# Mutating a nanobody against a toxin-antitoxin system protein

The target is a toxin-antitoxin system protein from candidate phyla bacteria, and the sequence here may be one domain of it. The binder is a 122-residue nanobody. Structures and binding outcomes alike come from a prediction model, and nothing is measured in an assay.

Target sequence: MNKDFDNWNEDKKRLHDRVSIPFSNTREVWWCSLGINIGVEIDGKNENYERPVLILKVFNKEMLWVVPLTSKPKSNKFYFKILYGEGNESYVILSQSRILSAKRLIRKIDRLPEETFKKIIIKFKNQL

Starting nanobody: QVQLQESGGGLVQAGGSLRLSCAASGNTSGILFMGWYRQAPGKERELVAGILSNGNIGYADSVKGRFTISRDNAKNTVYLQMNSLKPEDTAVYYCAVTTIEQLIRLSPYNYWGQGTQVTVSS

The predicted pose of the binder on its target:
Amino acid sequence: MNKDFDNWNEDKKRLHDRVSIPFSNTREVWWCSLGINIGVEIDGKNENYERPVLILKVFNKEMLWVVPLTSKPKSNKFYFKILYGEGNESYVILSQSRILSAKRLIRKIDRLPEETFKKIIIKFKNQL
Amino acid sequence: QVQLQESGGGLVQAGGSLRLSCAASGNTSGILFMGWYRQAPGKERELVAGILSNGNIGYADSVKGRFTISRDNAKNTVYLQMNSLKPEDTAVYYCAVTTIEQLIRLSPYNYWGQGTQVTVSS
């Protein structure tokens, strides 16, 4: 598959120079400039290289522990299905958690209920 | 119920190197994150480097290329190799661990080490 590393590199430079950093919290779902990554690592979509992520923890204002989401269904131990809004399905990709800069955050989508979040974290143990 | 034992701090000249280590003991089966924070005088405590249970690593911009975090899973020990040290790296360095239980409880707390002083003279 051909990946657009060069255009992503230009966007990465712009994100790096960003001065304003949005405030974020645990359990929030955000559009995130995930970019173009290596091999089977999940990429951002569209011209902005974006994908929703779930924030597991805010280490400090600038450093976040996140997991990416996908709308493509998969049924294995690395994927956890969530439902939100009026029955929209999405899958948390538990195996691909990352530590990212908050400079990648674009806009907030939602904040998951505590009960849903706890289920995700319990399933996360299967990755250890 | 995780205890953290840090070592390796000290005084070093600019351009020098230090290696910090942190051994976790107690109930270590649920560790999801191990890492290093630092706090310089008059500044907020910041994450320097962290390693997730899946092996993914993050670094603060100020240390990329100079610091390397690694982990010995068998010993539940995390290391921070600090090369090309600068006076602005002077701080108390804290080992930190986040467990699955803390995330389940929605706890903001880490388990913390006692801190080890790193002083870089010019």

The site spans a strand surface (K57, F59, M63, W65, R98, I99), an adjoining loop (S95 to S97) and the C-terminal helical region (E114 to L128). Numbering is sequential along each chain and follows no antibody scheme. Each step mutates the working design, the best nanobody so far.

## Step 1: Y59N and I104P

Nanobody Y59 in CDR2 grazes target M63, and I104 in CDR3 packs against target I121 and I122. The double mutant is predicted to bind far worse and is dropped. It has no reliable pose. Proline may distort CDR3 and remove helix packing, but the two effects cannot be separated.

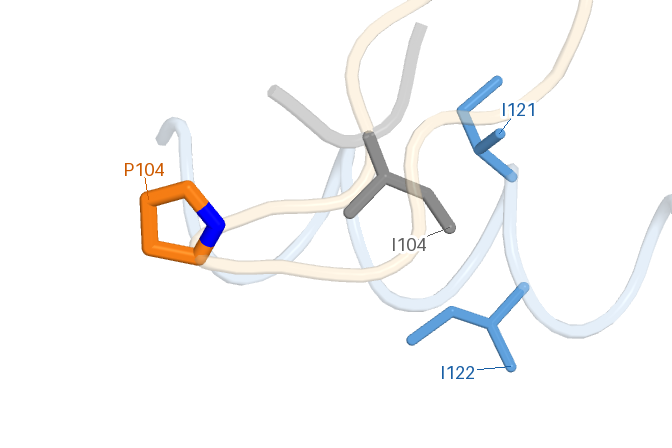
I104P overlaid on the earlier pose near target I121 and I122, with the old side chain gray, the new one orange and target residues blue. These views use one predicted model apiece and draw its polar contacts as dashes; the text follows the consensus of the predictions, so the two can differ.

## Step 2: L103Y

CDR3 residue L103 lies against target W65 and I121, bridging strand and helix. With tyrosine, the nanobody is expected to be a much weaker binder, so leucine stays. The model cannot place the variant confidently. A long, rigid ring with a hydroxyl probably fits this nonpolar space poorly.

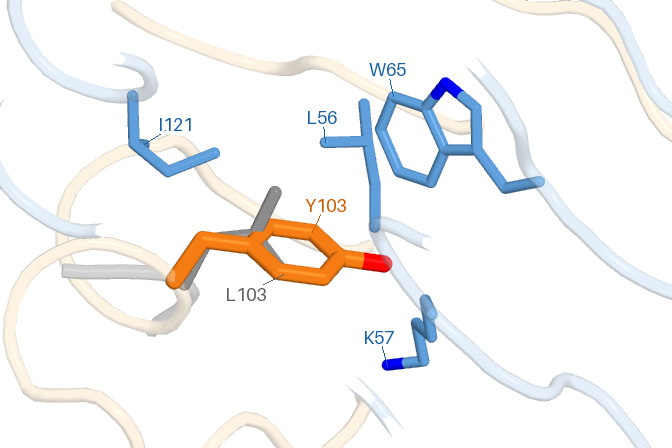
L103Y overlaid on the earlier pose, with target L56, K57, W65 and I121.

## Step 3: G58W

G58 in CDR2 makes only faint contact with target M63 and I99. Tryptophan is predicted to destabilize the complex severely and is discarded. No dependable binding geometry emerges. There may be no room for an indole, or the backbone may need glycine's flexibility.

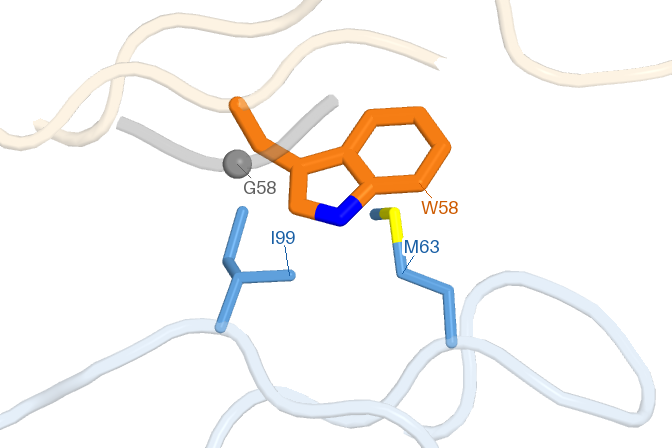
G58W beside target M63 and I99.

## Step 4: L52Q

L52 in CDR2 nestles among target W65, S97, R98 and I99. The glutamine variant is predicted to bind much worse, and L52 is retained. The pose becomes uncertain, plausibly because burying an amide against W65 and I99 strips away water without supplying good hydrogen-bond partners.

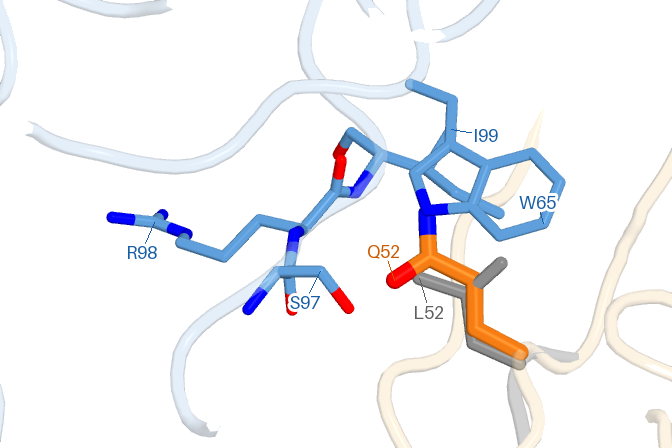
L52Q overlaid on the earlier pose, with target W65, S97, R98 and I99.

## Step 5: L52D and P108D

Aspartate replaces both L52, in that same patch, and CDR3 residue P108, which brushes target K57. The result is expected to be a far weaker binder and is set aside. It finds no convincing pose. Nearby target R98 and K57 apparently do not compensate for burying a charge or loosening CDR3, though neither mutation is tested alone.

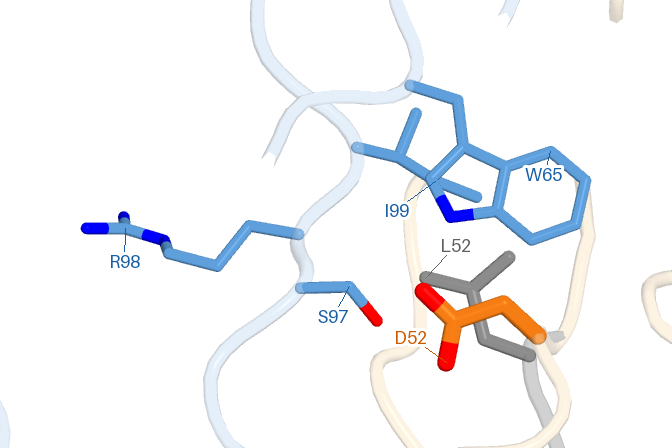
L52D overlaid on the earlier pose, with target W65, S97, R98 and I99.

## Step 6: N54S

N54 in CDR2 hydrogen-bonds to the backbone of target S95 and S97, with a further bond to S97. Serine is predicted to destabilize the complex greatly, so asparagine remains. S54 keeps only a glancing contact with S97. Its short hydroxyl likely cannot match the reach of an amide that both donates and accepts hydrogen bonds.

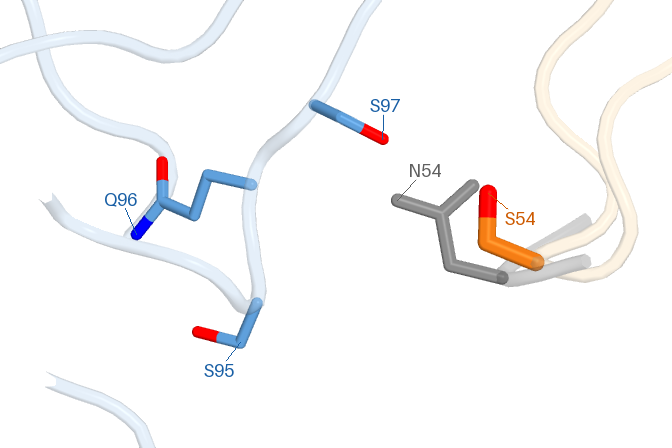
N54S beside target S95, Q96 and S97.

## Step 7: S53G and Y59Q

In CDR2, S53 skims target L128 and Y59 skims target M63. Predicted binding is about the same, and the working design stands. G53 has no persistent contact, Q59 still grazes M63, and nanobody N54 loses a hydrogen bond to target S97. Both original side chains seem to contribute little.

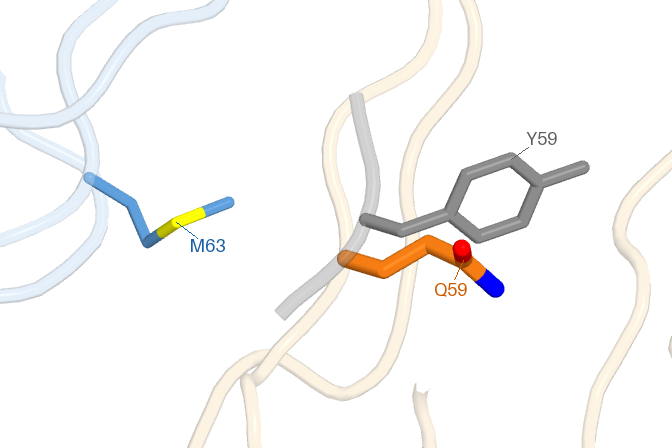
Y59Q beside target M63.

## Step 8: L52K and N56T

L52 covers the target patch around W65 and I99, while N56, also in CDR2, hydrogen-bonds to the backbone of target S97. The pair is predicted to bind far worse and is not kept. No trustworthy pose results. A charge at 52 is a likely cause, but threonine's shorter reach could also matter.

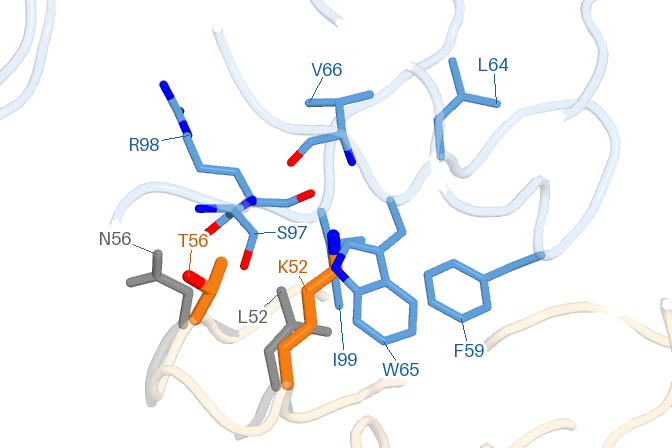
L52K and N56T overlaid on the earlier pose, with target residues including W65, S97, R98 and I99.

## Step 9: L52I and I104L

These isomer swaps affect L52, on the target's strand surface, and I104, on target I121 and I122. The variant is expected to bind about equally well and is not adopted. I52 keeps leucine's partners, while L104 retains only I121. Nanobody T98 loses its hydrogen bond to target K57 and its packing on W65. Preserving size and hydrophobicity probably explains the tolerance.

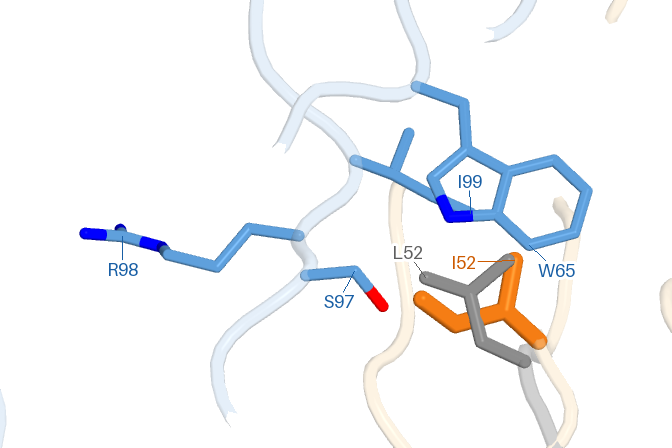
L52I among target W65, S97, R98 and I99.

## Step 10: N54L and I100V

N54 bonds to the target's serine loop, and I100 in CDR3 rests on target I121 and K125. This nanobody is expected to be a much weaker binder and is dropped. L54 merely packs against S95, and V100 touches only K125. Nanobody L32 loses target F124, and T98 again loses its K57 bond and W65 packing. Given step 6, the missing amide is a likely cause, although the smaller valine may contribute.

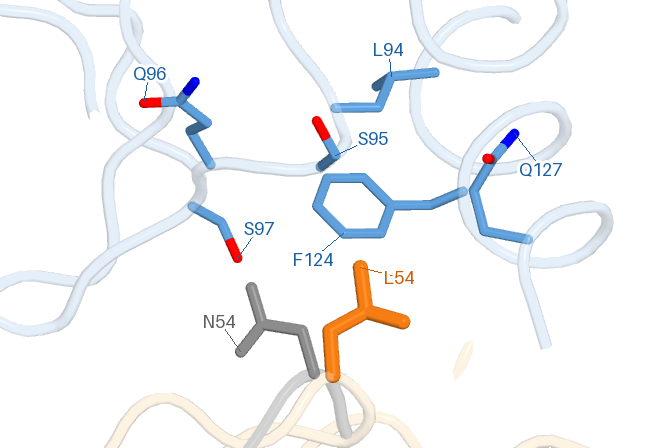
N54L with nearby target residues, including S95, Q96 and S97.

## Step 11: S107D

S107 in CDR3 has no lasting contact with the target. Aspartate is predicted to stabilize the complex, and the variant becomes the working design. D107 has no steady partner either, so contacts do not explain the gain. Long-range attraction to this lysine-rich site is one possibility.

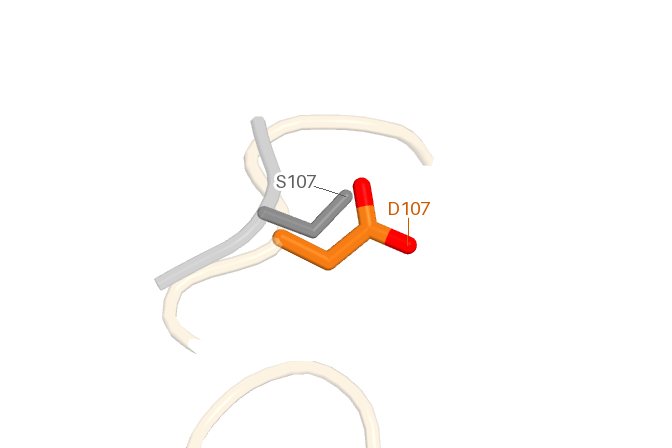
S107D, with no target residue close enough to be drawn.

## Step 12: L52R and L103I

L52 and L103 both pack on target W65, with L52 also reaching S97, R98 and I99, and L103 reaching I121. Mutating them together is predicted to destabilize the complex severely, so both leucines stay. The model settles on no reliable pose. Arginine fits the pattern of polar residues faring poorly at 52, leaving isoleucine's own effect at 103 unknown.

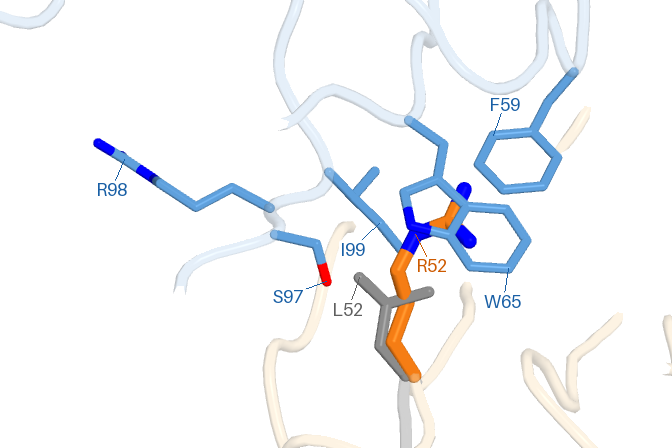
L52R overlaid on the earlier pose, with target F59, W65, S97, R98 and I99.

## Step 13: T98V

Nanobody T98 in CDR3 hydrogen-bonds to target K57 and packs against K57 and W65. Valine is predicted to leave stability essentially unchanged, and threonine is kept. V98 preserves the packing without the hydrogen bond, suggesting that shape matters more here than the hydroxyl.

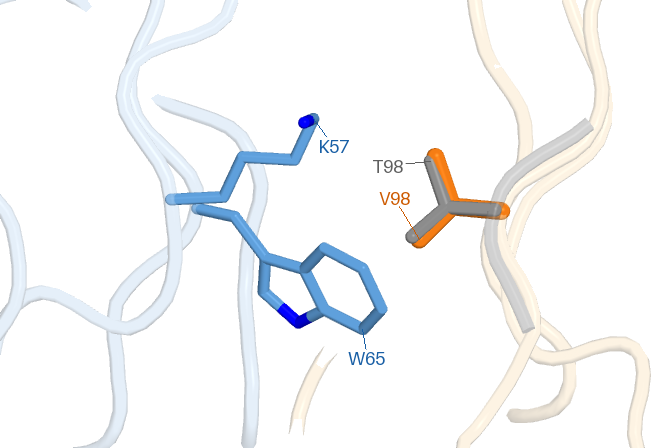
T98V beside target K57 and W65.

## Step 14: L103R and Y109S

In CDR3, L103 contacts target W65 and I121, while Y109 lightly touches target K57. The variant is predicted to bind much worse and is discarded. Its placement is uncertain. As with tyrosine in step 2, a larger, more polar residue probably disrupts packing at 103, though Y109S may share responsibility.

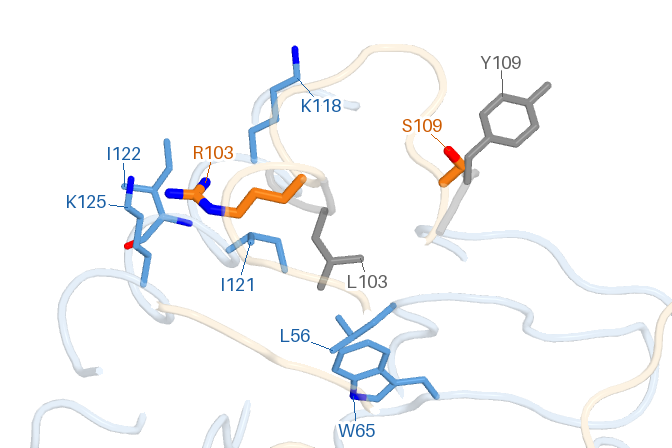
L103R and Y109S overlaid on the earlier pose, with target residues including W65, K118 and I121.

## Step 15: S53I and Y109E

In the working design, S53 in CDR2 has no steady target contact, and Y109 in CDR3 grazes target K57. The double mutant is expected to be a stronger binder and is carried forward, together with S107D. I53 packs against target Q127 and L128, and E109 forms a backbone hydrogen bond with K57. Added nonpolar contact and the new bond could each help, but neither mutation is isolated.

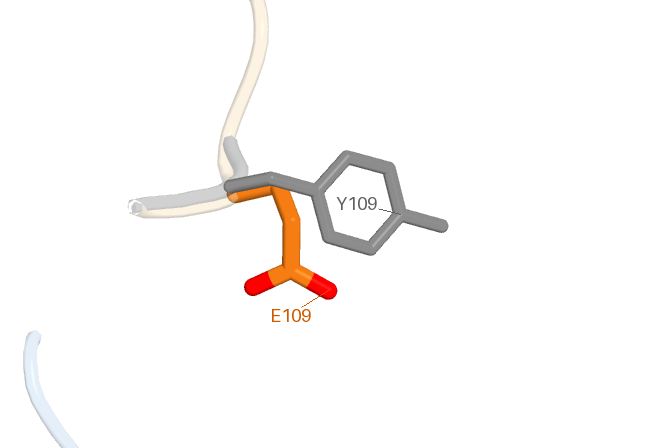
Y109E, with no target residue close enough to be drawn.

## Step 16: L32I

L32 in CDR1 packs against target W65, F124 and L128. With isoleucine, predicted binding is little changed, and leucine stays. I32 touches only W65, and nanobody T98 loses its W65 packing, while nanobody E101 gains a salt bridge to target K125. The gain may offset the losses.

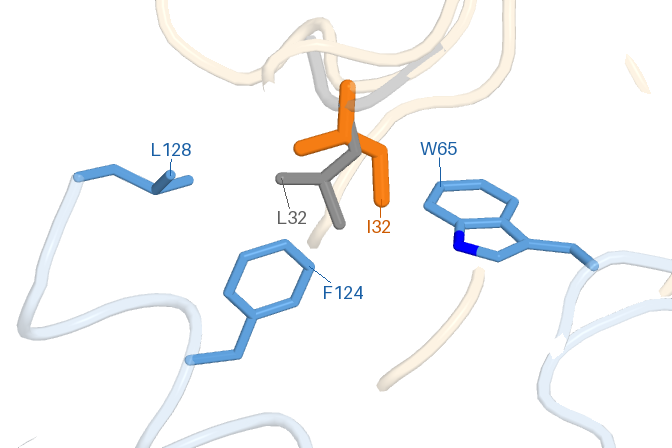
L32I beside target W65, F124 and L128.

## The final design

The best design comes from step 15 and carries S53I, S107D and Y109E. It is predicted to bind better than the starting nanobody, with a confidently modelled interface.

Final nanobody: QVQLQESGGGLVQAGGSLRLSCAASGNTSGILFMGWYRQAPGKERELVAGILINGNIGYADSVKGRFTISRDNAKNTVYLQMNSLKPEDTAVYYCAVTTIEQLIRLDPENYWGQGTQVTVSS

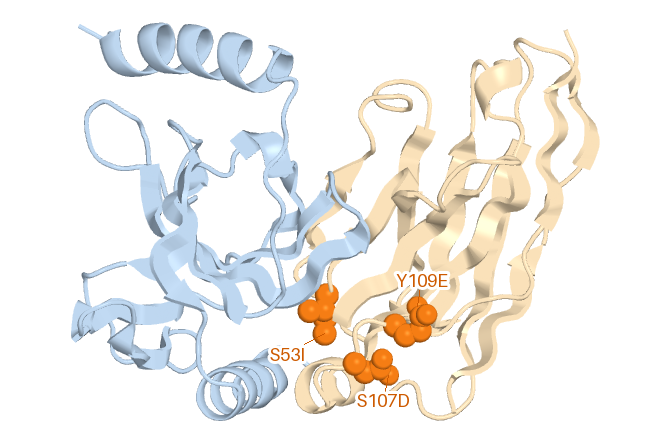
The final complex, with the target pale blue, the nanobody pale orange and side chains that differ from the start as orange spheres.

## What this target wants from a binder

The predictions favor a hydrophobic core around target W65, formed by nanobody L32, F33, L52, T98 and L103. Position 52 suits leucine or isoleucine, and 103 fares best with leucine among the variants tried. Isoleucine appears tolerable at 32, as do valine at 98 and leucine at 104. Nanobody I100, I104 and L106 cover the target helix, and I53 reaches the target's C-terminus. Framework residues Y37 and L47 pack on target F59, though neither is varied.

At the polar edges, the predictions favor asparagine at 54 for hydrogen bonds to the target's serine loop. In the final model, nanobody N56 bonds to the backbone of target I99, while T98 and residues 108 to 110 bond to target K57. Aspartate is favored at 107, and glutamate at 109 is favored in combination with I53.

The predictions argue against polar or charged side chains at 52, larger polar ones at 103, tryptophan at 58 and loss of the amide at 54. Proline at 104 and aspartate at 108 also warrant caution, although each is seen only alongside another mutation.